Side-chain edits in an antibody Fv against an ASCH domain-containing protein

The target is an ASCH domain-containing protein from Eubacteriales: MERFKGSTARLKMKKMILDGGYFNDTEYICKVAAYEKEQANIYLLTGKTELPEFSLDAIYECVLDEEEQETACAGVIRERYWSKHGKVLVFHIENGFYKKNVN

The starting Fv, numbered sequentially along each chain, is: VH: EVHLLESGGNLVQPGGSLRLSCAASGFTEPFRYNSWVRQAPGKGLEWVSGVNVVIDITDYADAVKGRFTITRDNSKNTLYLQMNSLRAEDTAIYYCAKKDSGSSGLPLDSWGQGTLVTVSS VL: DIQMTQSPSSLSASVGDRVTITCQASQDILNALAWYQQKPGKAPELRIYDATSLETGVPSRFSGSGSGTDFTFTISSLQPEDIATYYCQQSLKIPLTFGPGTKVDIK

Modelled complex:
Amino acid sequence: MERFKGSTARLKMKKMILDGGYFNDTEYICKVAAYEKEQANIYLLTGKTELPEFSLDAIYECVLDEEEQETACAGVIRERYWSKHGKVLVFHIENGFYKKNVN
Amino acid sequence: EVHLLESGGNLVQPGGSLRLSCAASGFTEPFRYNSWVRQAPGKGLEWVSGVNVVIDITDYADAVKGRFTITRDNSKNTLYLQMNSLRAEDTAIYYCAKKDSGSSGLPLDSWGQGTLVTVSS
Amino acid sequence: DIQMTQSPSSLSASVGDRVTITCQASQDILNALAWYQQKPGKAPELRIYDATSLETGVPSRFSGSGSGTDFTFTISSLQPEDIATYYCQQSLKIPLTFGPGTKVDIK
């Protein structure tokens, strides 16, 4: 499914789950490479941001630009790895999509 | 249970070409990353090439870049490795493998039995 | 590229012994380390992923530990069927790279 493909995604930590983990208030700009609807995964390319800045032990909000609105979801980063063609995050959606009215 | 079956390994002369195939069956979820890994006789494991099936990005080890091409035929659930300009150091058993779906990285949890490529005069 | 080393290159132990293999990465790979078992003439089989997680169906006598650059693989009570070569592999960054292997035998 090509929904969101090529869109800008803004990723921000909402809650650190791990005891002793650091809450990071930074908003990261990523590009959506794919949306796996049946698996509830969004594949993100982080560009210049290094993968260790993203926690596997945190809940993030992911805000996706659609033409007339911003669509958001909450979830966790399940996978992160470097390829020679890009830095990849696999973001798993846990709470479905909701609209954000703050354009 | 996932099954991967390689074929196409053969004896070829230096400068020759081969195309390896890897047929997949028994899976319940789409593959996300597929790889070719080779093992020269009596030697360790060397990753050769991979494809991110979801975002359609291919990667190659420096030793094979420009000579090998990885492709996938989704309609047949088959992974290919086109090997051109073969050299003696390409002699190895070539394994097809897929990414473990439970890992945060790229480990390989299902491997085929391998297919032998011999490059010799 | 991330280089992987292993120690020892080979070992012999008795049935029931605790066996320990170490692996080092040339740079920080977080928890992205896998351990494979390869029996002669067979393909490798994944035993541990993400440094400490057992693959489905792997006996509980196998375990992994470590993070960053230093990792350990342990067989708590060696069995005859554990005779194999064991490889570590960093799974974080392309090119994926393997350690040189540790051959485990029964004496």
């Amino acid at each position: 499914m090509e929904r969101f493909k090529g869109s800008t995604a803004r990723l921000k930590m909402k809650k650190m789950i791990l005891d002793g983990g650091y809450f990071n208030d930074t908003e990261y700009i990523c590009k959506v490479a794919a949306y796996e609807k049946e698996q509830a995964n969004i594949y993100l390319l982080t560009g210049k941001t290094e993968l260790p800045e993203f926690s596997l032990d945190a809940i993030y909000e992911c805000v996706l630009d659609e033409e007339e609105q911003e669509t958001a979801c909450a979830g966790v980063i399940r996978e992160r790895y470097w390829s020679k063609h890009g830095k990849v995050l696999v973001f798993h959606i846990e709470n479905g999509f909701y609209k954000k009215n703050v354009n | 249970e996932v099954h991967l079956l390689e074929s196409g390994g053969n004896l070829v002369q230096p400068g020759g070409s081969l195309r390896l195939s890897c047929a997949a069956s028994g899976f319940t979820e789409p593959f996300r990353y597929n790889s070719w890994v080779r093992q020269a006789p009596g030697k360790g494991l060397e990753w050769v090439s991979g494809v991110n099936v979801v975002i359609d990005i291919t990667d190659y080890a420096d030793a094979v870049k420009g000579r090998f091409t990885i492709t996938r035929d989704n309609s047949k659930n088959t992974l290919y490795l086109q090997m051109n300009s073969l050299r003696a150091e390409d002699t190895a058993i070539y394994y097809c493998a897929k990414k473990d779906s439970g890992s945060s990285g790229l480990p390989l949890d299902s491997w085929g039995q391998g297919t032998l490529v011999t490059v010799s005069s | 590229d991330i280089q992987m080393t292993q120690s020892p290159s080979s070992l012999s132990a008795s049935v029931g012994d605790r066996v320990t293999i170490t692996c080092q990465a040339s740079q920080d790979i977080l928890n992205a380390l896998a351990w494979y078992q390869q029996k002669p003439g067979k393909a490798p089989e994944l035993r541990i992923y993400d440094a400490t997680s057992l693959e489905t169906g792997v006996p509980s006598r196998f375990s992994g530990s470590g993070s960053g650059t230093d990792f350990t693989f342990t067989i708590s009570s060696l069995q005859p069927e554990d005779i194999a070569t064991y490889y570590c592999q960093q799974s974080l960054k392309i090119p994926l790279t393997f350690g040189p292997g540790t051959k485990v035998d029964i004496k």

All structures and outcomes are computed, by comparing predicted interfaces, rather than measured.

The first round makes VH R32→K. The arginine forms a salt bridge with target E36 and a hydrogen bond with target Y43. The edit raises predicted affinity, and the variant becomes the parent, the design on which further edits are made. Lysine pairs with target E79 instead, suggesting that the shorter cation is better placed at this carboxylate.

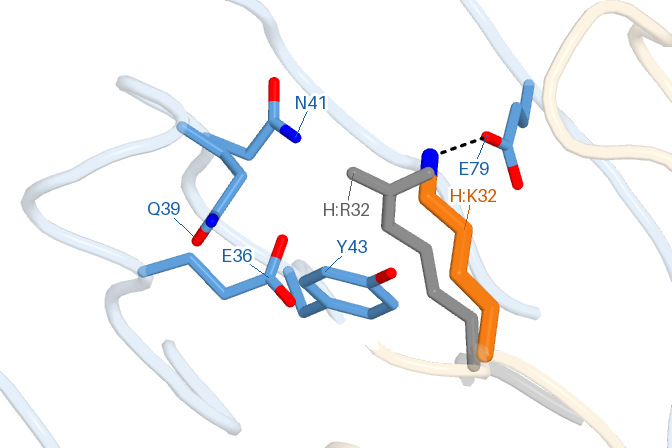
VH R32→K near target E36, Y43 and E79, with the old side chain gray, the new orange and target residues blue. The close-ups each come from a single predicted structure, whose polar contacts are dashed; the description keeps to bonds found in a majority of the models.

Consider next VH D59→N/VL L92→F. The aspartate grazes target S83, K84 and H85, while the leucine lies against target W82 and shares a backbone hydrogen bond with it. Modelled binding worsens, and the parent stays. The Fv docks differently, with the phenylalanine on target F97, so the larger ring may suit the original site poorly.

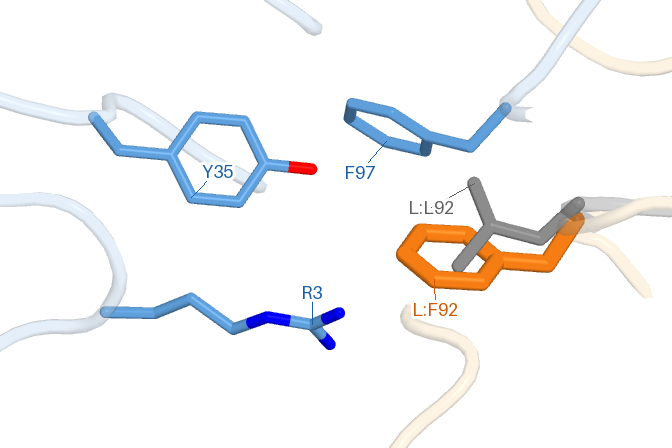
VL L92→F near target R3, Y35 and F97, with the parent laid onto the new pose.

VH N52→K/I55→V/G105→L alters a hydrogen-bond partner of target Y81, an isoleucine resting on target A33 and Y43, and a glycine beside target R80. It is expected to lower affinity sharply and is dropped. No reliable complex emerges, so contacts cannot explain the loss.

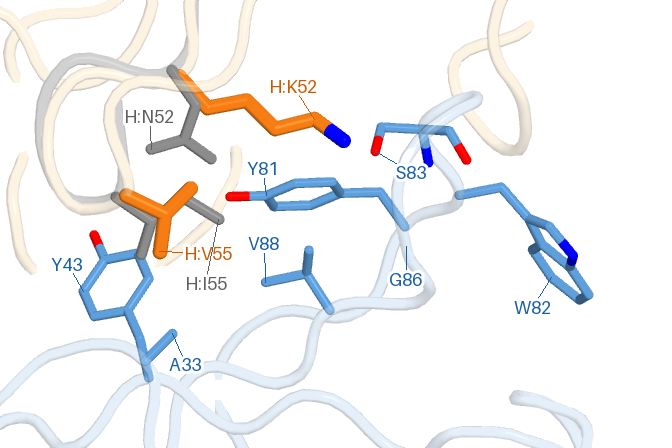
VH N52→K/I55→V on the parent's pose, near target A33, Y43 and Y81.

VL L92→P changes only the leucine on target W82. This variant performs far worse than the parent in the prediction. The backbone hydrogen bond survives and VH K32 gains a salt bridge with target E36, but the packing against the tryptophan disappears. Proline's compact ring probably cannot replace leucine's nonpolar reach.

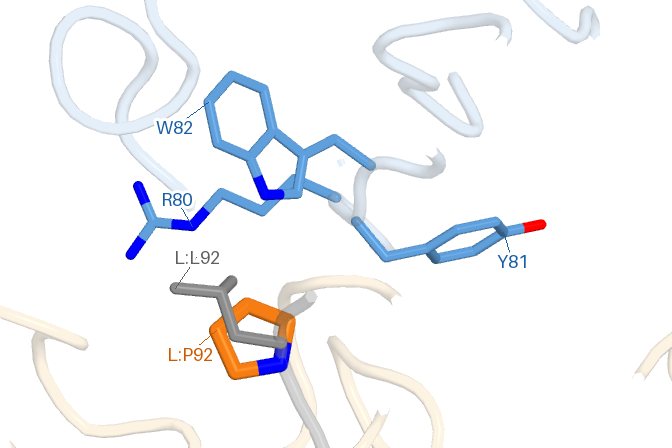
VL L92→P near target R80, Y81 and W82.

VH I57→L/S101→N replaces an isoleucine against target H85 and a serine skirting target E79. The modelled interaction is strengthened, and both edits carry forward. The new residues keep much the same contacts, but VH I55 now meets target V88, and VH D59 and VH S104 gain hydrogen bonds to target S83 and R80, respectively. Although VL L30 leaves target P52, the interface may settle into a better overall fit.

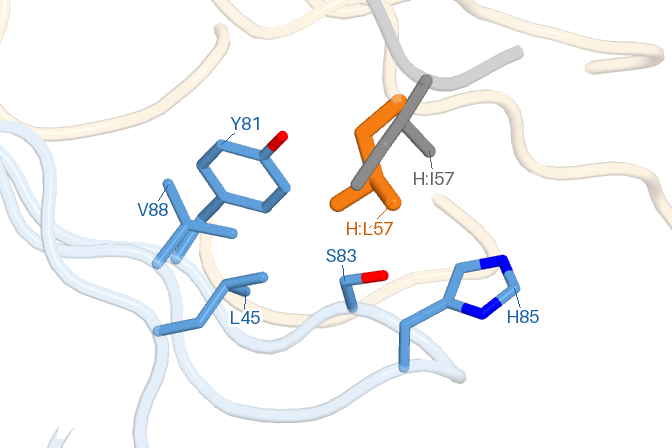
VH I57→L near target S83, H85 and V88.

In VH S104→G/VL I94→M, the outgoing serine touches target L56 and hydrogen-bonds to target R80, and the isoleucine lies along target Y81 to K84. The pair greatly lowers predicted affinity. Both positions keep their backbone bonds, but glycine loses the serine's other contacts and methionine packs against target S83 alone. Reduced side-chain contact is a likely cause.

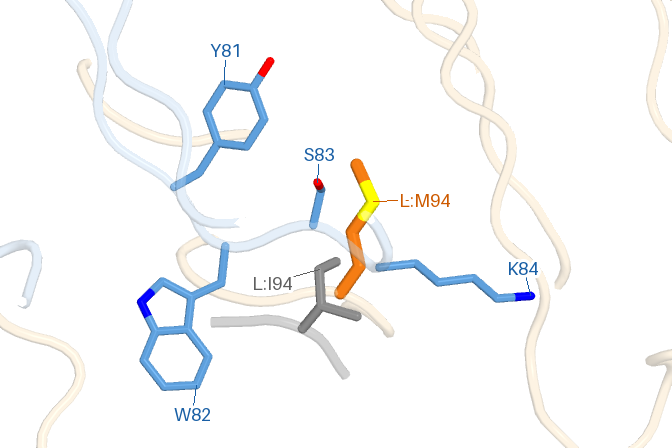
VL I94→M near target Y81, W82, S83 and K84.

Take VH I55→W/VH N101→K/VL P95→Y. The isoleucine nestles among target A33, Y43 and V88, while the other two brush target E79 and K84, respectively. Computed binding is far worse, with no dependable pose. Tryptophan may overfill the isoleucine's site, though its effect is not isolated.

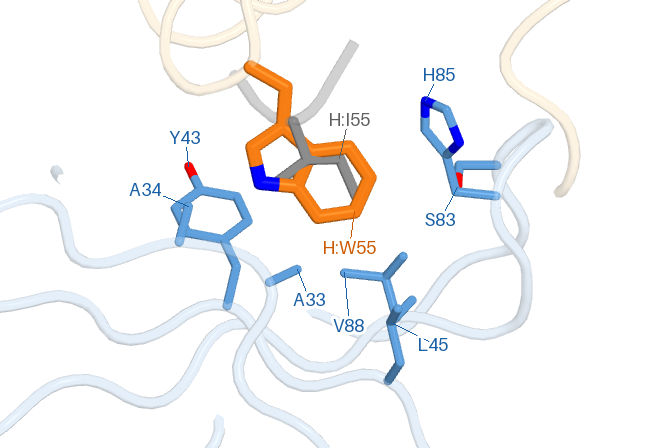
VH I55→W near target A33, Y43 and V88.

VH L57→P/S103→H changes the leucine on target H85 and a serine at the edge of target E79. Affinity is expected to fall steeply. Proline still meets target H85, but VH D59 loses its hydrogen bonds to target S83 and K84, and VH K65 approaches that same lysine. Lost bonds and charge repulsion plausibly contribute.

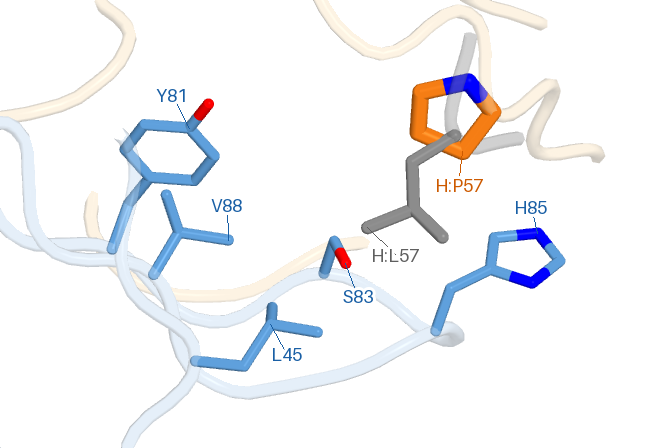
VH L57→P near target S83, H85 and V88.

VH L57→I/S104→P restores isoleucine beside target H85 and removes the serine bonded to target R80. The variant is predicted to perform much worse than the parent. Proline keeps the backbone bond but has no hydroxyl for the second one. VH D59 also releases target S83, and VL L92 stops packing against target R80 and W82, so the cost may be spread over both chains.

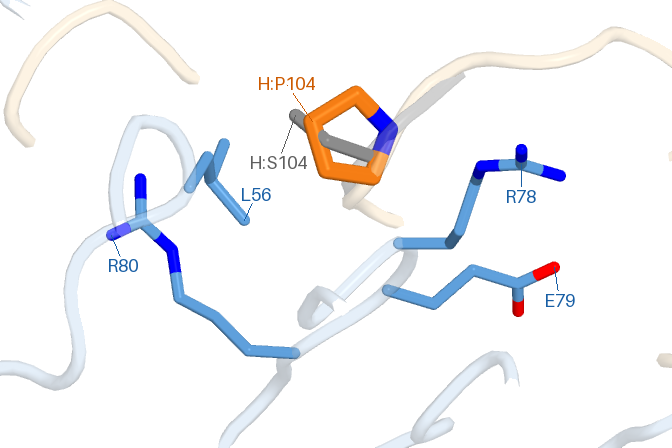
VH S104→P near target L56, E79 and R80.

VH N52→Q/V54→K/N101→H edits the asparagine bonded to target Y81, the valine against target E36 and Y43, and the asparagine near target E79. The computed interaction is greatly weakened. The Fv cannot be placed with confidence, which leaves the cause open.

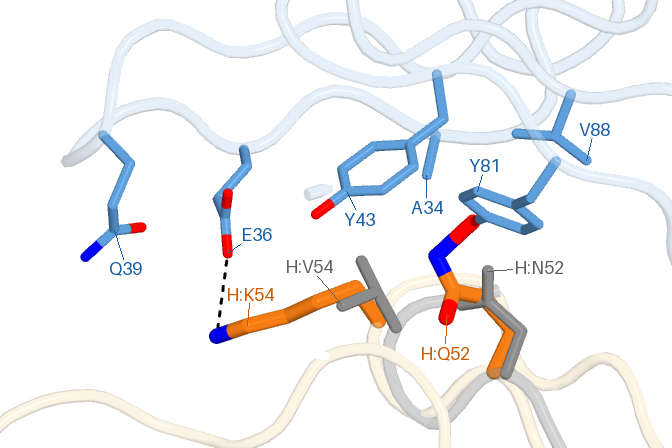
VH N52→Q/V54→K near target E36, Y43 and Y81.

VH K32→N/G105→E replaces the lysine paired with target E79 and the glycine next to target R80. It lowers predicted affinity severely, and no trustworthy pose results. Removing a cation while adding an anion near the target's glutamate is probably unfavorable.

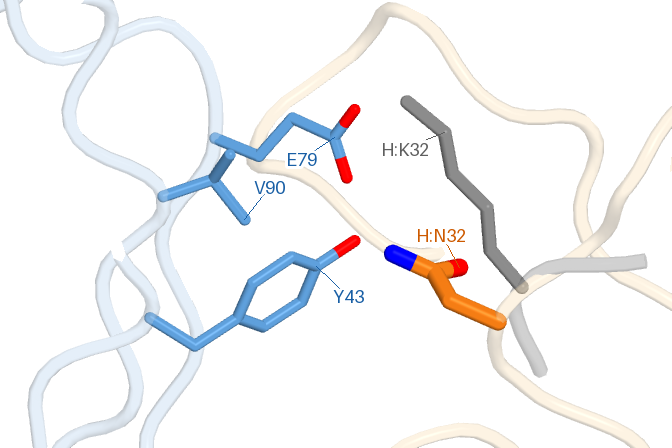
VH K32→N on the parent's pose, near target Y43, E79 and V90.

Consider VH Y33→W/VH V53→L/VL A32→S. The tyrosine just reaches target Y81, and the other two have no persistent target contact. Modelled binding improves, and all three edits join the parent. The serine hydrogen-bonds to target R80, while neither new VH residue touches the target steadily. Backbone bonds to target H85 now come from VH I55 and D56 instead of VH T58, and VH N52 loses its bond to target Y81. The new hydroxyl, a shifted VH loop, or both may account for the gain.

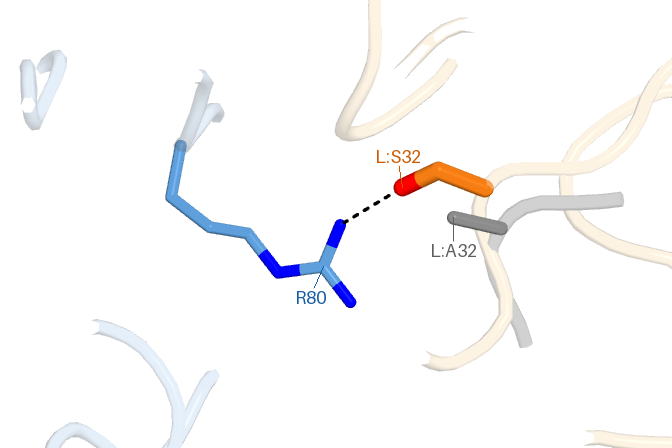
VL A32→S near target R80.

In VH D56→R/VH G105→I/VL S32→T, the outgoing aspartate forms a salt bridge with target K5 and a backbone bond with target H85. The glycine borders target R80, to which the serine is bonded. Affinity is expected to drop markedly. There is no reliable structure to inspect, but reversing the charge opposite a lysine is a plausible liability.

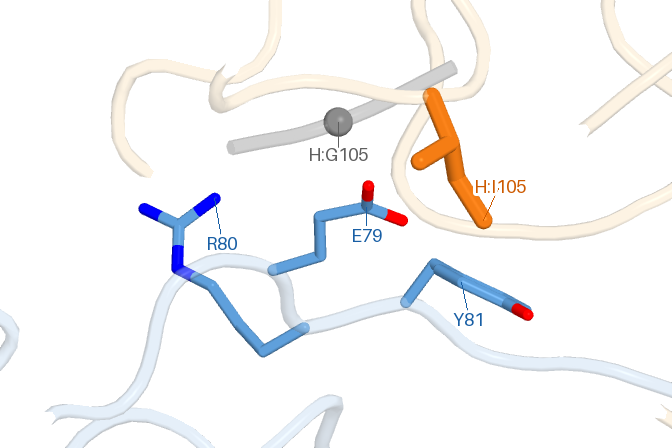
VH G105→I on the parent's pose, near target E79, R80 and Y81.

VH L57→M/L106→F exchanges one leucine covering target S83 to H85 and another on target Y81. The variant fares far worse than the parent in the prediction. Phenylalanine retains target Y81, but methionine meets only target H85, the backbone bonds from VH I55 and D56 vanish, and VH K65 nears the like charge of target K84. The loop arrangement gained earlier appears to be undone.

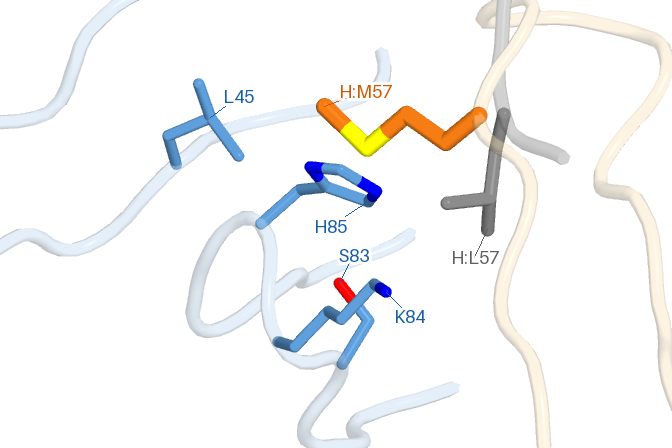
VH L57→M near target S83, K84 and H85.

VH L57→K/VH K99→S/VL I94→Y replaces the leucine along target S83 to H85, a lysine paired with target E79, and an isoleucine contacting target W82 and S83. The predicted interaction is much weakened, and no convincing pose forms. Losing the salt bridge and putting a charge at a packing position could both matter.

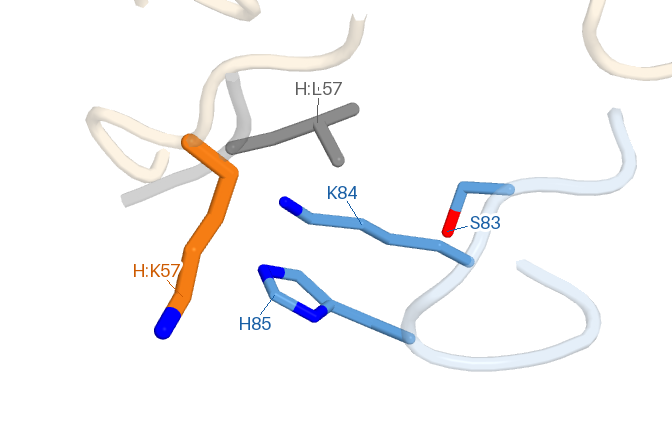
VH L57→K on the parent's pose, near target S83, K84 and H85.

The best design carries VH R32→K/Y33→W/V53→L/I57→L/S101→N and VL A32→S. Its interface is confidently modelled, and it is predicted to bind far better than the start.

Its sequence is: VH: EVHLLESGGNLVQPGGSLRLSCAASGFTEPFKWNSWVRQAPGKGLEWVSGVNLVIDLTDYADAVKGRFTITRDNSKNTLYLQMNSLRAEDTAIYYCAKKDNGSSGLPLDSWGQGTLVTVSS VL: DIQMTQSPSSLSASVGDRVTITCQASQDILNSLAWYQQKPGKAPELRIYDATSLETGVPSRFSGSGSGTDFTFTISSLQPEDIATYYCQQSLKIPLTFGPGTKVDIK

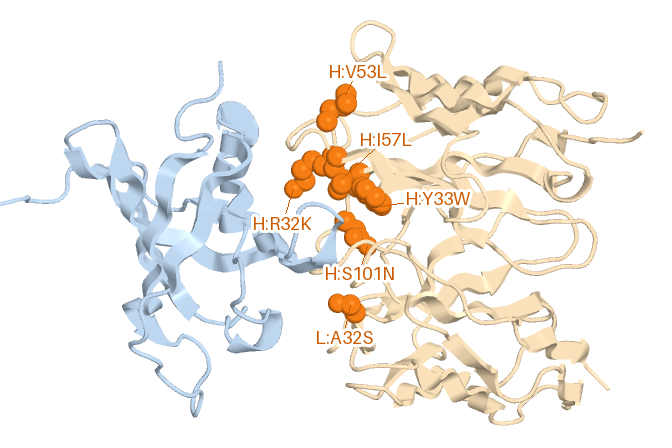
The final complex, with the target pale blue, the binder pale orange and side chains that differ from the start as orange spheres.

The predictions favor a binder that follows the target from E79 to H85. Lysines at VH 32 and 99 pair with target E79, and an aspartate at VH 56 pairs with target K5. Small polar side chains at VH S104, VL N31 and VL S32 hydrogen-bond to target R80. VL L92 and I94 hold target W82 through backbone bonds, although keeping those bonds is not enough when side-chain packing is lost. Branched aliphatic residues supply much of that packing: VH V54 and I55 on target Y43, VH L57 along target S83 to H85, VH L106 on target Y81, and VL I94 on target S83.

The predictions most clearly disfavor proline at VL 92. On the weaker evidence of combined edits, they also argue against removing the salt bridges, losing the hydroxyl of VH S104, enlarging VH G105, replacing VH N52, or putting aromatic, charged or methionine side chains at the aliphatic packing positions.